A lone phenylalanine was the only aromatic residue in the site chosen on this POU-specific domain-containing protein from Clostridiaceae. It sat on a helical surface among leucines, isoleucines, glycines and many charged side chains.

The target sequence was: MLKTFYDPAVEQKGIEKGIEKGIEKGRKEGLLQGLEKLLGIKFSDTSYMSRIKKIEDEDTLNSLFEDVIKSNSIEEFKEKLKQRKLN

The 90-residue minibinder started as: SASSAVIPELLEALEEVPDDPEEVLKEFDRLVAEGGPRDVIARLIGISRYLKDAAAAAPDDPERRRKYLEMLAEYNRRLNDAAIEAVLSQ

The two are predicted to dock like this:
């Protein structure tokens, strides 16, 4: 981008949106790292992280922590993960 | 989620939470301390959801939004730690 039409209000909104997206991405990365660690510790199996990383809904990601804790096997966790609508 | 439906005390407390982010944090810390080990995870999930929604509801107040997002990051860290402790204690 060499030159653009400058508008201070548009520039400020763009900066704020970029900051918020960066913070959101950081939160998602932290939850994903936590879930990966949890699955590794409990089941020695982090293979489902490739599916979990595609989840955009932060509320779903938070709930997966409880799913891991309540599951007595990786197969049980897999079934809980399948029953969730992955968006 | 199904987990939030099993902790009605948290749902009632969330309706009474003050607008001041620091008072919100103190109230949530109390609610987490009152729960049993299994309820701690569900309470932390509920708190993180509340903080995310509160930050989204303050689009014209960037300082308040930033404070809620900082609190959300803290409670997500607490959720990670609490979940690991729960798994290790089996």
């Amino acid at each position: 981008m060499l030159k653009t039409f400058y508008d201070p209000a548009v520039e400020q909104k763009g900066i704020e949106k970029g900051i918020e997206k960066g913070i959101e991405k950081g939160r998602k990365e932290g939850l994903l790292q936590g879930l990966e660690k949890l699955l590794g510790i409990k089941f020695s199996d982090t293979s489902y992280m490739s599916r979990i990383k595609k989840i955009e809904d932060e509320d779903t990601l938070n709930s997966l922590f409880e799913d891991v804790i309540k599951s007595n096997s990786i197969e049980e966790f897999k079934e809980k993960l399948k029953q969730r609508k992955l968006n | 989620s199904a987990s939030s439906a099993v902790i009605p005390e948290l749902l009632e407390a969330l309706e009474e939470v003050p607008d001041d982010p620091e008072e919100v944090l103190k109230e949530f810390d109390r609610l987490v301390a009152e729960g049993g080990p299994r309820d701690v995870i569900a309470r932390l999930i509920g708190i993180s959801r509340y903080l995310k929604d509160a930050a989204a509801a303050a689009p014209d107040d960037p300082e308040r939004r930033r404070k809620y997002l900082e609190m959300l990051a803290e409670y997500n860290r607490r959720l990670n730690d609490a979940a690991i402790e729960a798994v290790l204690s089996q």

Every structure and every effect on binding here was computed, not measured. The binder's helix 4 ran from target Glu20 past that phenylalanine, Phe65, to Lys42, while helix 3 faced target Asp59, Asn62 and Ile69. At each step, a script made substitutions in the parent sequence, meaning the best design so far.

Step 1 was N80I, in helix 4, where the asparagine had touched target Phe65 and hydrogen-bonded to the backbone of target Gly30. Predicted affinity rose sharply, and the variant became the parent sequence. Ile80 gave up the hydrogen bond but packed against target Leu31, Gly34 and Phe65. Glycine leaves a hollow on a helix surface, and a nonpolar side chain probably suited this one better than an amide did.

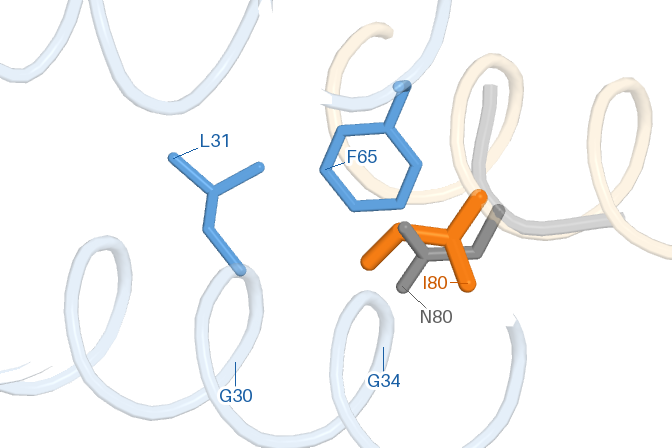
N80I, with the old side chain in gray, the new one in orange, and target Gly30, Leu31, Gly34 and Phe65 in blue. Here and below, any dashes link polar atoms that lie close in one sampled model; only those that persist from model to model count as bonds in the text.

Step 2, A73S, altered a helix 4 alanine resting on target Arg27. Predicted affinity held steady, so the parent sequence stayed. Serine made the same contact, and its hydroxyl apparently added little.

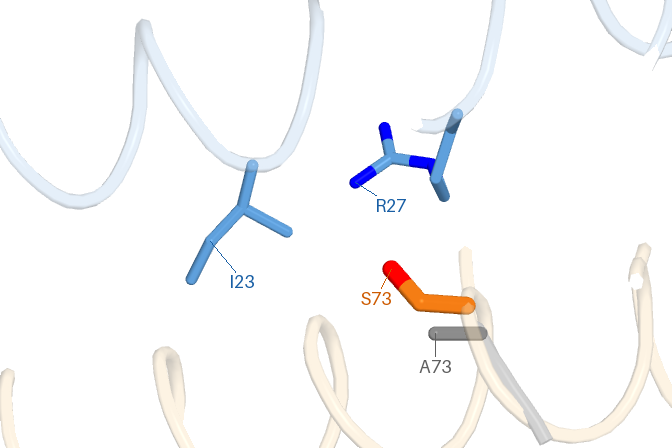
A73S beside target Ile23 and Arg27.

In step 3, I45R+K52H+I84L, helix 3's Ile45 had touched target Asn62 and Glu66, its Lys52 target Glu58, and helix 4's Ile84 target Lys37. The variant was predicted to bind far more weakly. Arg45 formed a salt bridge with target Glu66 and Leu84 reached target Leu38, but His52 had no lasting contact. A new salt bridge evidently could not offset the combined cost.

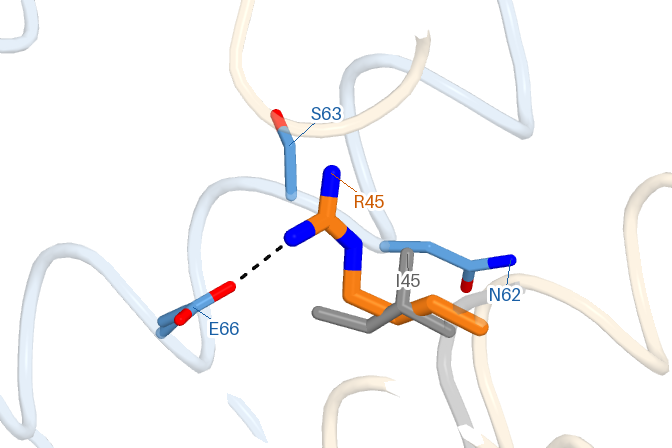
I45R with target Asn62, Ser63 and Glu66.

Step 4 was R49T+R65Q+L88I. Arg49 in helix 3 had met target Asp59 and Ser63; in helix 4, Arg65 had paired with target Glu20 and Leu88 had leaned on target Ile41. Predicted affinity fell steeply, and the binder could not be placed reliably. Removing two positive charges that faced acidic residues may have contributed.

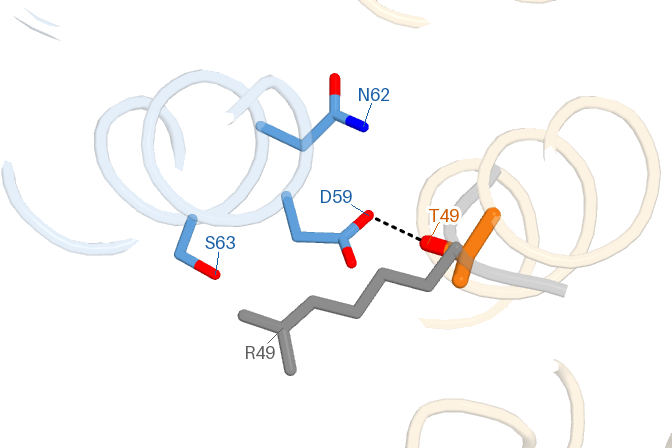
R49T with target Asp59, Asn62 and Ser63.

Step 5 combined R38S+R65K+I80M+A86I. Binder Arg38 had no steady partner, Arg65 held its salt bridge, Ile80 filled the glycine hollow, and Ala86 grazed target Ile69. Predicted binding was about the same, and nothing was kept. Lys65 scarcely reached target Glu20, Met80 still covered target Gly34 and Phe65, and Ile86 settled onto target Ile69. Small gains and losses may have cancelled.

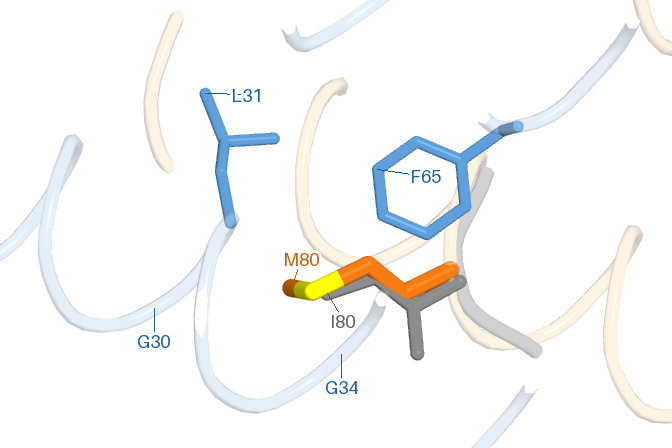
I80M among target Gly30, Leu31, Gly34 and Phe65.

Step 6, L88E, replaced the leucine lying against target Ile41 near the end of helix 4. Predicted affinity hardly moved, leaving the parent sequence in place. Glu88 only brushed that isoleucine, suggesting that this edge contact mattered little.

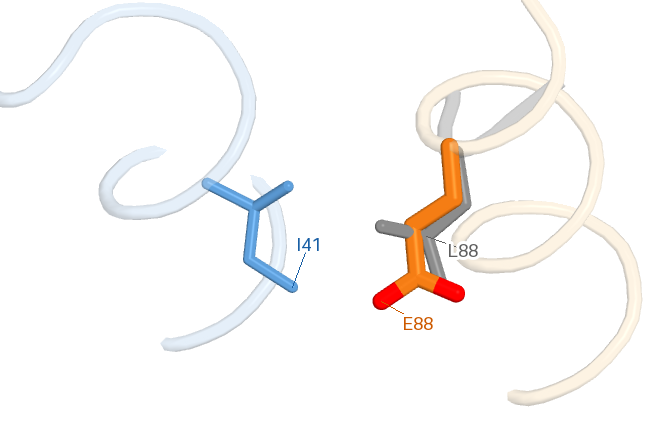
L88E next to target Ile41.

Step 7 tried A42P+I45E+L79R. In helix 3, Ala42 had grazed target Glu66 and Ile45 had covered target Asn62 and Glu66; helix 4's Leu79 had spanned target Asn62 and Phe65. The modelled affinity fell a long way. Pro42 made no steady contact, Glu45 sat near the like charge of target Glu66, and Arg79 hydrogen-bonded to target Asn62 but left the phenylalanine. Repulsion, lost packing and a proline within a helix were all plausible causes.

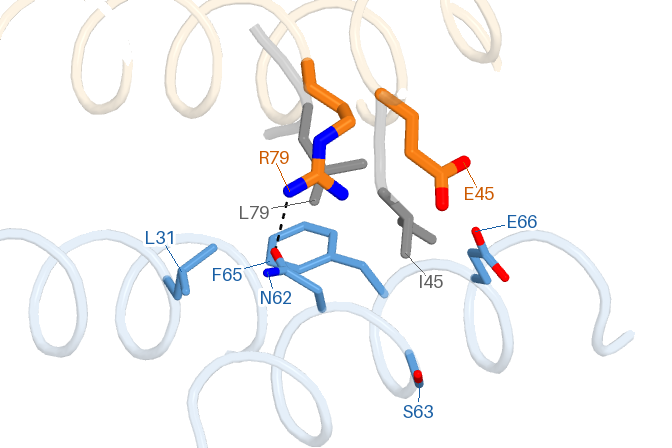
L79R and I45E with target Asn62, Phe65 and Glu66.

Step 8, I45V+L79V+A83E+Q90I, revisited binder Ile45 and Leu79, both on target Asn62. It also changed helix 4's Ala83, nestled among target Leu38, Phe65 and Ile69, and the terminal Gln90, which skimmed target Lys42 and Ile69. This design was predicted to bind much more weakly, with no trustworthy arrangement of the complex. The valines may have been too short, and the glutamate would have faced an oily patch.

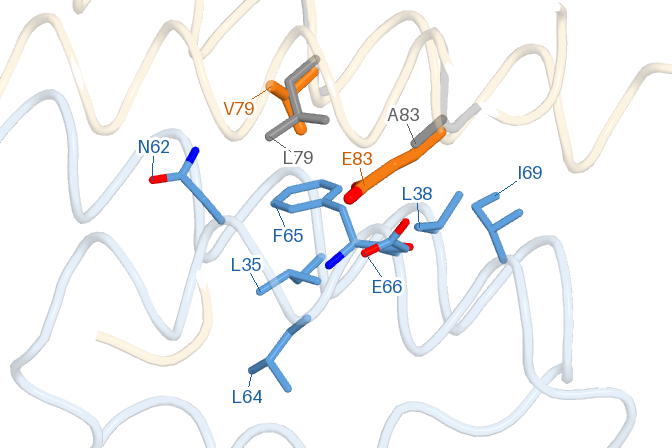
A83E and L79V laid onto the earlier design's pose, near target Leu38, Asn62, Phe65 and Ile69.

Step 9 was I45E+R49L+L72T+N76S. Ile45 had contacted target Asn62 and Glu66, and Arg49 target Asp59 and Ser63. In helix 4, Leu72 had rested on target Arg27, while Asn76 touched target Leu31 and hydrogen-bonded to target Glu58 and Asn62. Predicted affinity fell heavily. Leu49 and Thr72 stayed on target Asp59 and Arg27, respectively, but Ser76 traded its old partners for that arginine. Glu45 made backbone hydrogen bonds yet again approached target Glu66. Charge repulsion and the loss of Asn76's bonds were likely contributors.

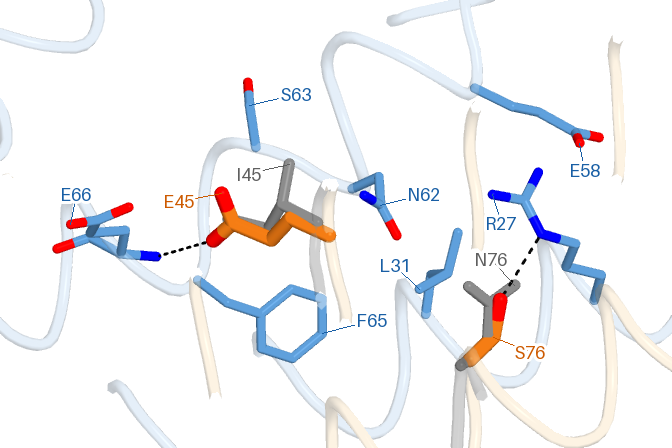
N76S and I45E with target Arg27, Glu58, Asn62 and Glu66.

In step 10, R49K+L79A+I84W changed the binder's arginine by target Asp59, its leucine on target Asn62 and Phe65, and its isoleucine on target Lys37. The result was predicted to bind far more weakly, and its position on the target was uncertain. Alanine could have left a gap, or tryptophan could have crowded the interface.

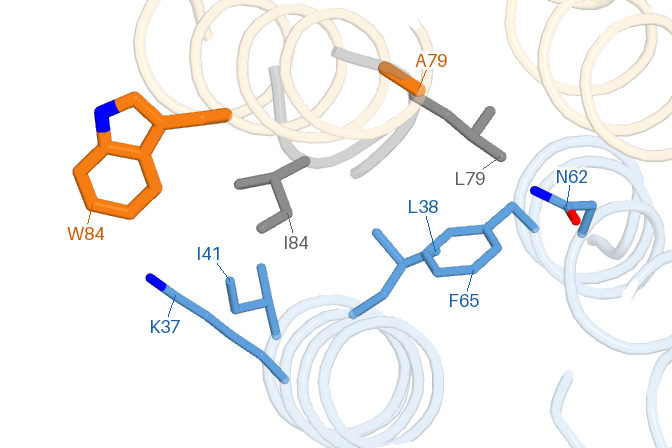
I84W and L79A laid onto the earlier design's pose, with target Lys37, Leu38, Asn62 and Phe65.

Step 11 made P18A+A42S+R49K+I80P. Binder Pro18 lay in a loop without steady target contact, Ala42 grazed target Glu66, Arg49 met target Asp59 and Ser63, and Ile80 occupied the hollow. Predicted affinity was essentially unchanged, and the parent sequence was retained. Lys49 formed a salt bridge with target Asp59, and Pro80 sat against target Gly34 and Phe65. Proline usually strains a helix, but its nonpolar ring may have compensated. The tolerance of R49K also pointed toward L79A or I84W as the trouble in step 10.

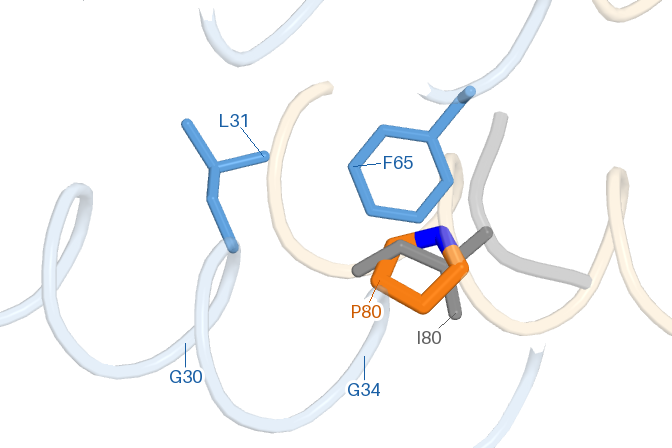
I80P among target Gly30, Leu31, Gly34 and Phe65.

Step 12 was E23A+L31F+L69Q+L72T. The binder's Glu23 and Leu31, in helix 2, had no steady target contacts; in helix 4, Leu69 skimmed target Glu20 and Arg27, and Leu72 lay on that arginine. The variant was predicted to bind more tightly and became the parent sequence. Gln69 packed against target Glu20 and made a backbone hydrogen bond with target Arg27, which Thr72 still touched. Helix 2's new residues stayed out of the interface. Polar side chains may have suited this charged stretch better, though no substitution could be credited alone.

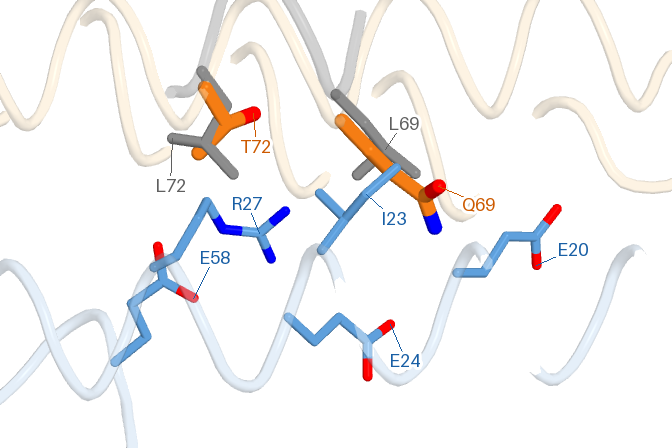
L69Q and L72T with target Glu20, Ile23 and Arg27.

Step 13 brought A2G+I41M+I45F+R49E. Binder Ala2 had no steady partner, binder Ile41 and Ile45 both touched target Glu66, and Arg49 was salt-bridged to target Asp59. Predicted affinity fell sharply, and no dependable complex emerged. Reversing the charge opposite an aspartate was one likely cause, and extra bulk on helix 3 another.

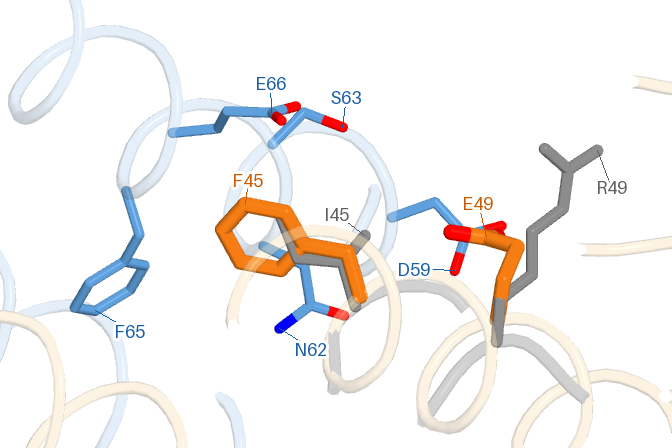
I45F and R49E laid onto the earlier design's pose, facing target Asp59, Asn62 and Glu66.

Step 14, A2S+Q69R+L79N, altered the same free alanine in helix 1, the glutamine by target Glu20 and Arg27, and the leucine on target Asn62 and Phe65. A large fall in predicted affinity followed, with the binding geometry unresolved. Asn79 may have sacrificed nonpolar packing, while Arg69 would have put positive charge near target Arg27.

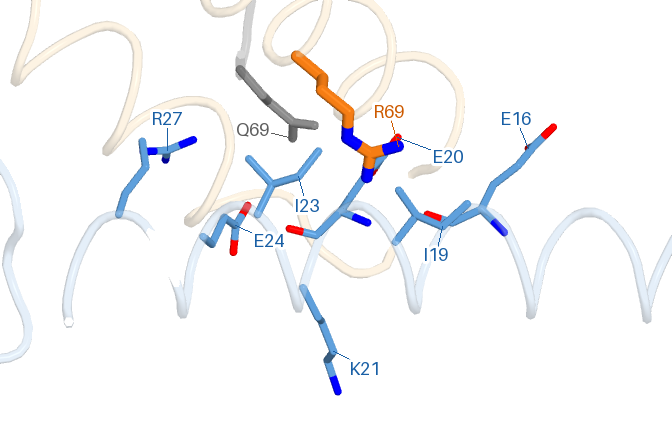
Q69R laid onto the earlier design's pose, near target Glu20, Ile23, Glu24 and Arg27.

Step 15 tested A2E+S3E+P62H. Binder Ala2 was free of the target, Ser3 brushed target Glu66, and helix 4's Pro62 touched target Glu16. Computed affinity stayed level, and the set was not carried forward. Glu2 found no partner, while Glu3 and His62 only grazed target Ser63 and Glu16, respectively. Binder Lys52 gained polar bonds to target Glu58 and Asn62, to no evident net benefit.

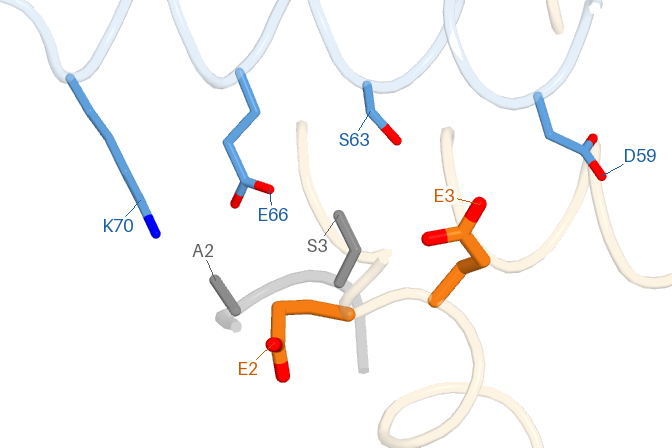
S3E and A2E with target Asp59, Ser63, Glu66 and Lys70.

Step 16 was I47V+A73S+I80V+L88R. Binder Ile47 lacked a steady target contact, Ala73 lay on target Arg27, Ile80 sat in the hollow, and Leu88 met target Ile41. Predicted affinity was much the same, so the parent sequence stood. Val80 kept target Gly34 and Phe65 but not Leu31. Ser73 and Arg88 preserved the earlier packing, although Arg88 neared the like charge of target Lys37. The hollow seemed to accept nonpolar side chains of several shapes.

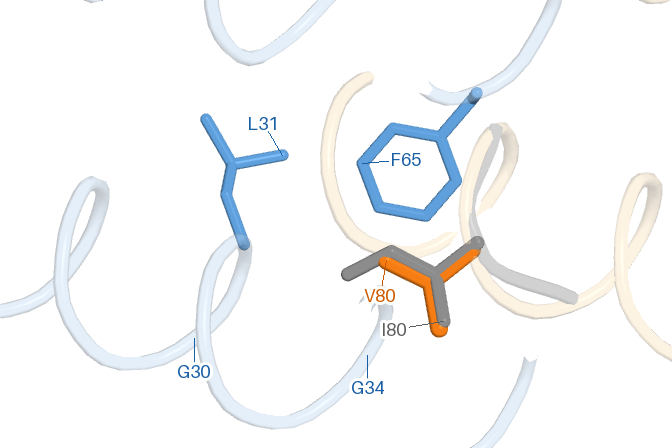
I80V among target Gly30, Leu31, Gly34 and Phe65.

Step 17 introduced I41K+E70N+N76D+V87Y. Binder Ile41 had touched target Glu66, Glu70 had skimmed target Ile23, Asn76 had bonded to target Glu58 and Asn62, and Val87 had sat among target Leu38, Ile41 and Lys42. The design was predicted to bind much more weakly and could not be positioned with confidence. Aspartate would have replaced a hydrogen-bond donor with a negative charge beside a glutamate, and tyrosine may have been too large for valine's place.

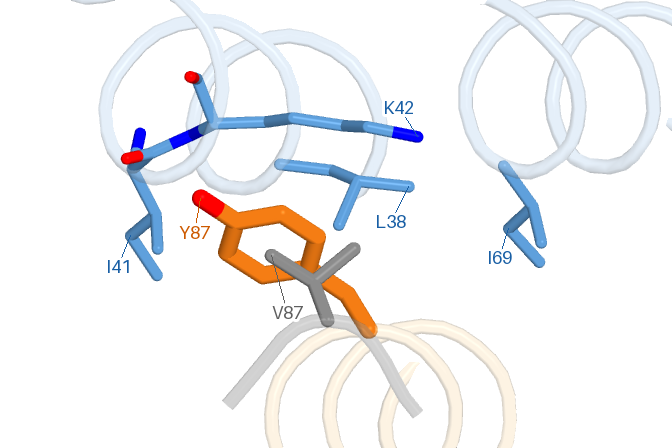
V87Y with target Leu38, Ile41, Lys42 and Ile69.

In step 18, S3A+S4E+I41V, helix 1's Ser3 had brushed target Glu66, Ser4 had no steady partner, and helix 3's Ile41 had rested on that same glutamate. Predicted affinity rose, and all three substitutions entered the parent sequence. Ala3 and Glu4 stayed peripheral, while Val41 packed against target Ile69. Binder Ala83 exchanged target Ile69 for Phe65, Ile84 gained target Leu38 and Ile41, and Ile45 left target Glu66. The helices may have settled more snugly on the nonpolar patch, though the substitutions were not tested separately.

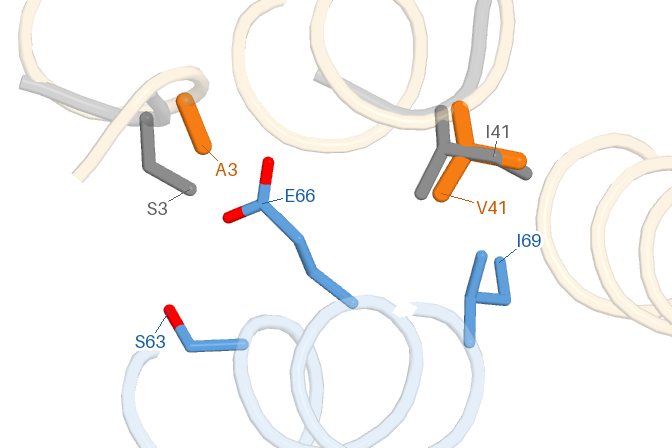
I41V and S3A with target Ser63, Glu66 and Ile69.

Step 19 made A83E alone, at the helix 4 alanine tucked against target Leu38 and Phe65. Predicted affinity fell steeply, and the complex could not be modelled reliably. This close, nonpolar spot probably could not accommodate a longer, charged side chain, which may also have been enough to explain step 8.

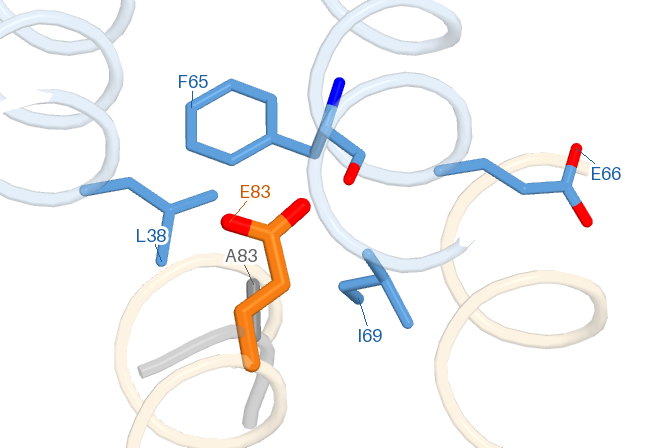
A83E laid onto the earlier design's pose, with target Leu38, Phe65, Glu66 and Ile69.

The best design came from step 18. It carried S3A+S4E+E23A+L31F+I41V+L69Q+L72T+N80I and was predicted to bind far more tightly than the start.

Its sequence was: SAAEAVIPELLEALEEVPDDPEAVLKEFDRFVAEGGPRDVVARLIGISRYLKDAAAAAPDDPERRRKYQEMTAEYNRRLIDAAIEAVLSQ

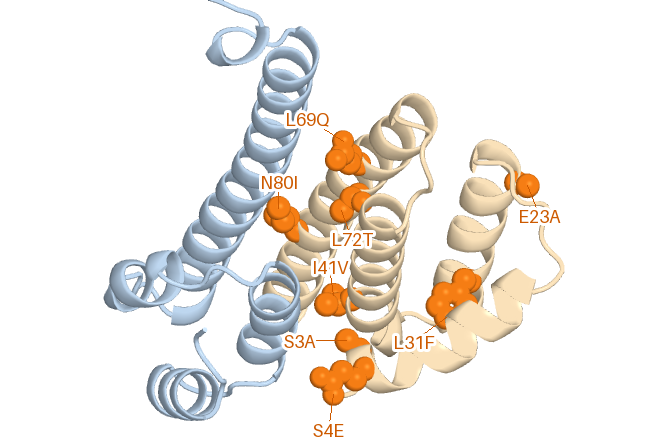
The whole final complex, with the target in pale blue, the binder in pale orange, and side chains that differ from the start as orange spheres.

The predictions favored a nonpolar face on binder helix 4, laid across target Phe65, Gly34 and Leu38. The clearest gain came from isoleucine at binder position 80, where methionine, valine and proline were also tolerated in combinations. Around it, the favored binder kept leucine at 79, a small alanine at 83, and aliphatic residues at 84 and 87, supported by Val41 and Ile45 on helix 3. Every variant that changed Ile45 or Leu79 lost much predicted affinity, though always alongside other substitutions.

Beyond that core, the predictions favored a positive side chain at binder position 49, facing target Asp59, and an asparagine at 76, bonding to target Glu58 and Asn62. Polar residues at binder positions 69 and 72 belonged to an improving set, while 73 and 88 were forgiving. The firmest thing to avoid was glutamate at binder position 83; mixed variants also argued against acidic residues at 45, 49 and 76 and large aromatic rings at 45, 84 and 87.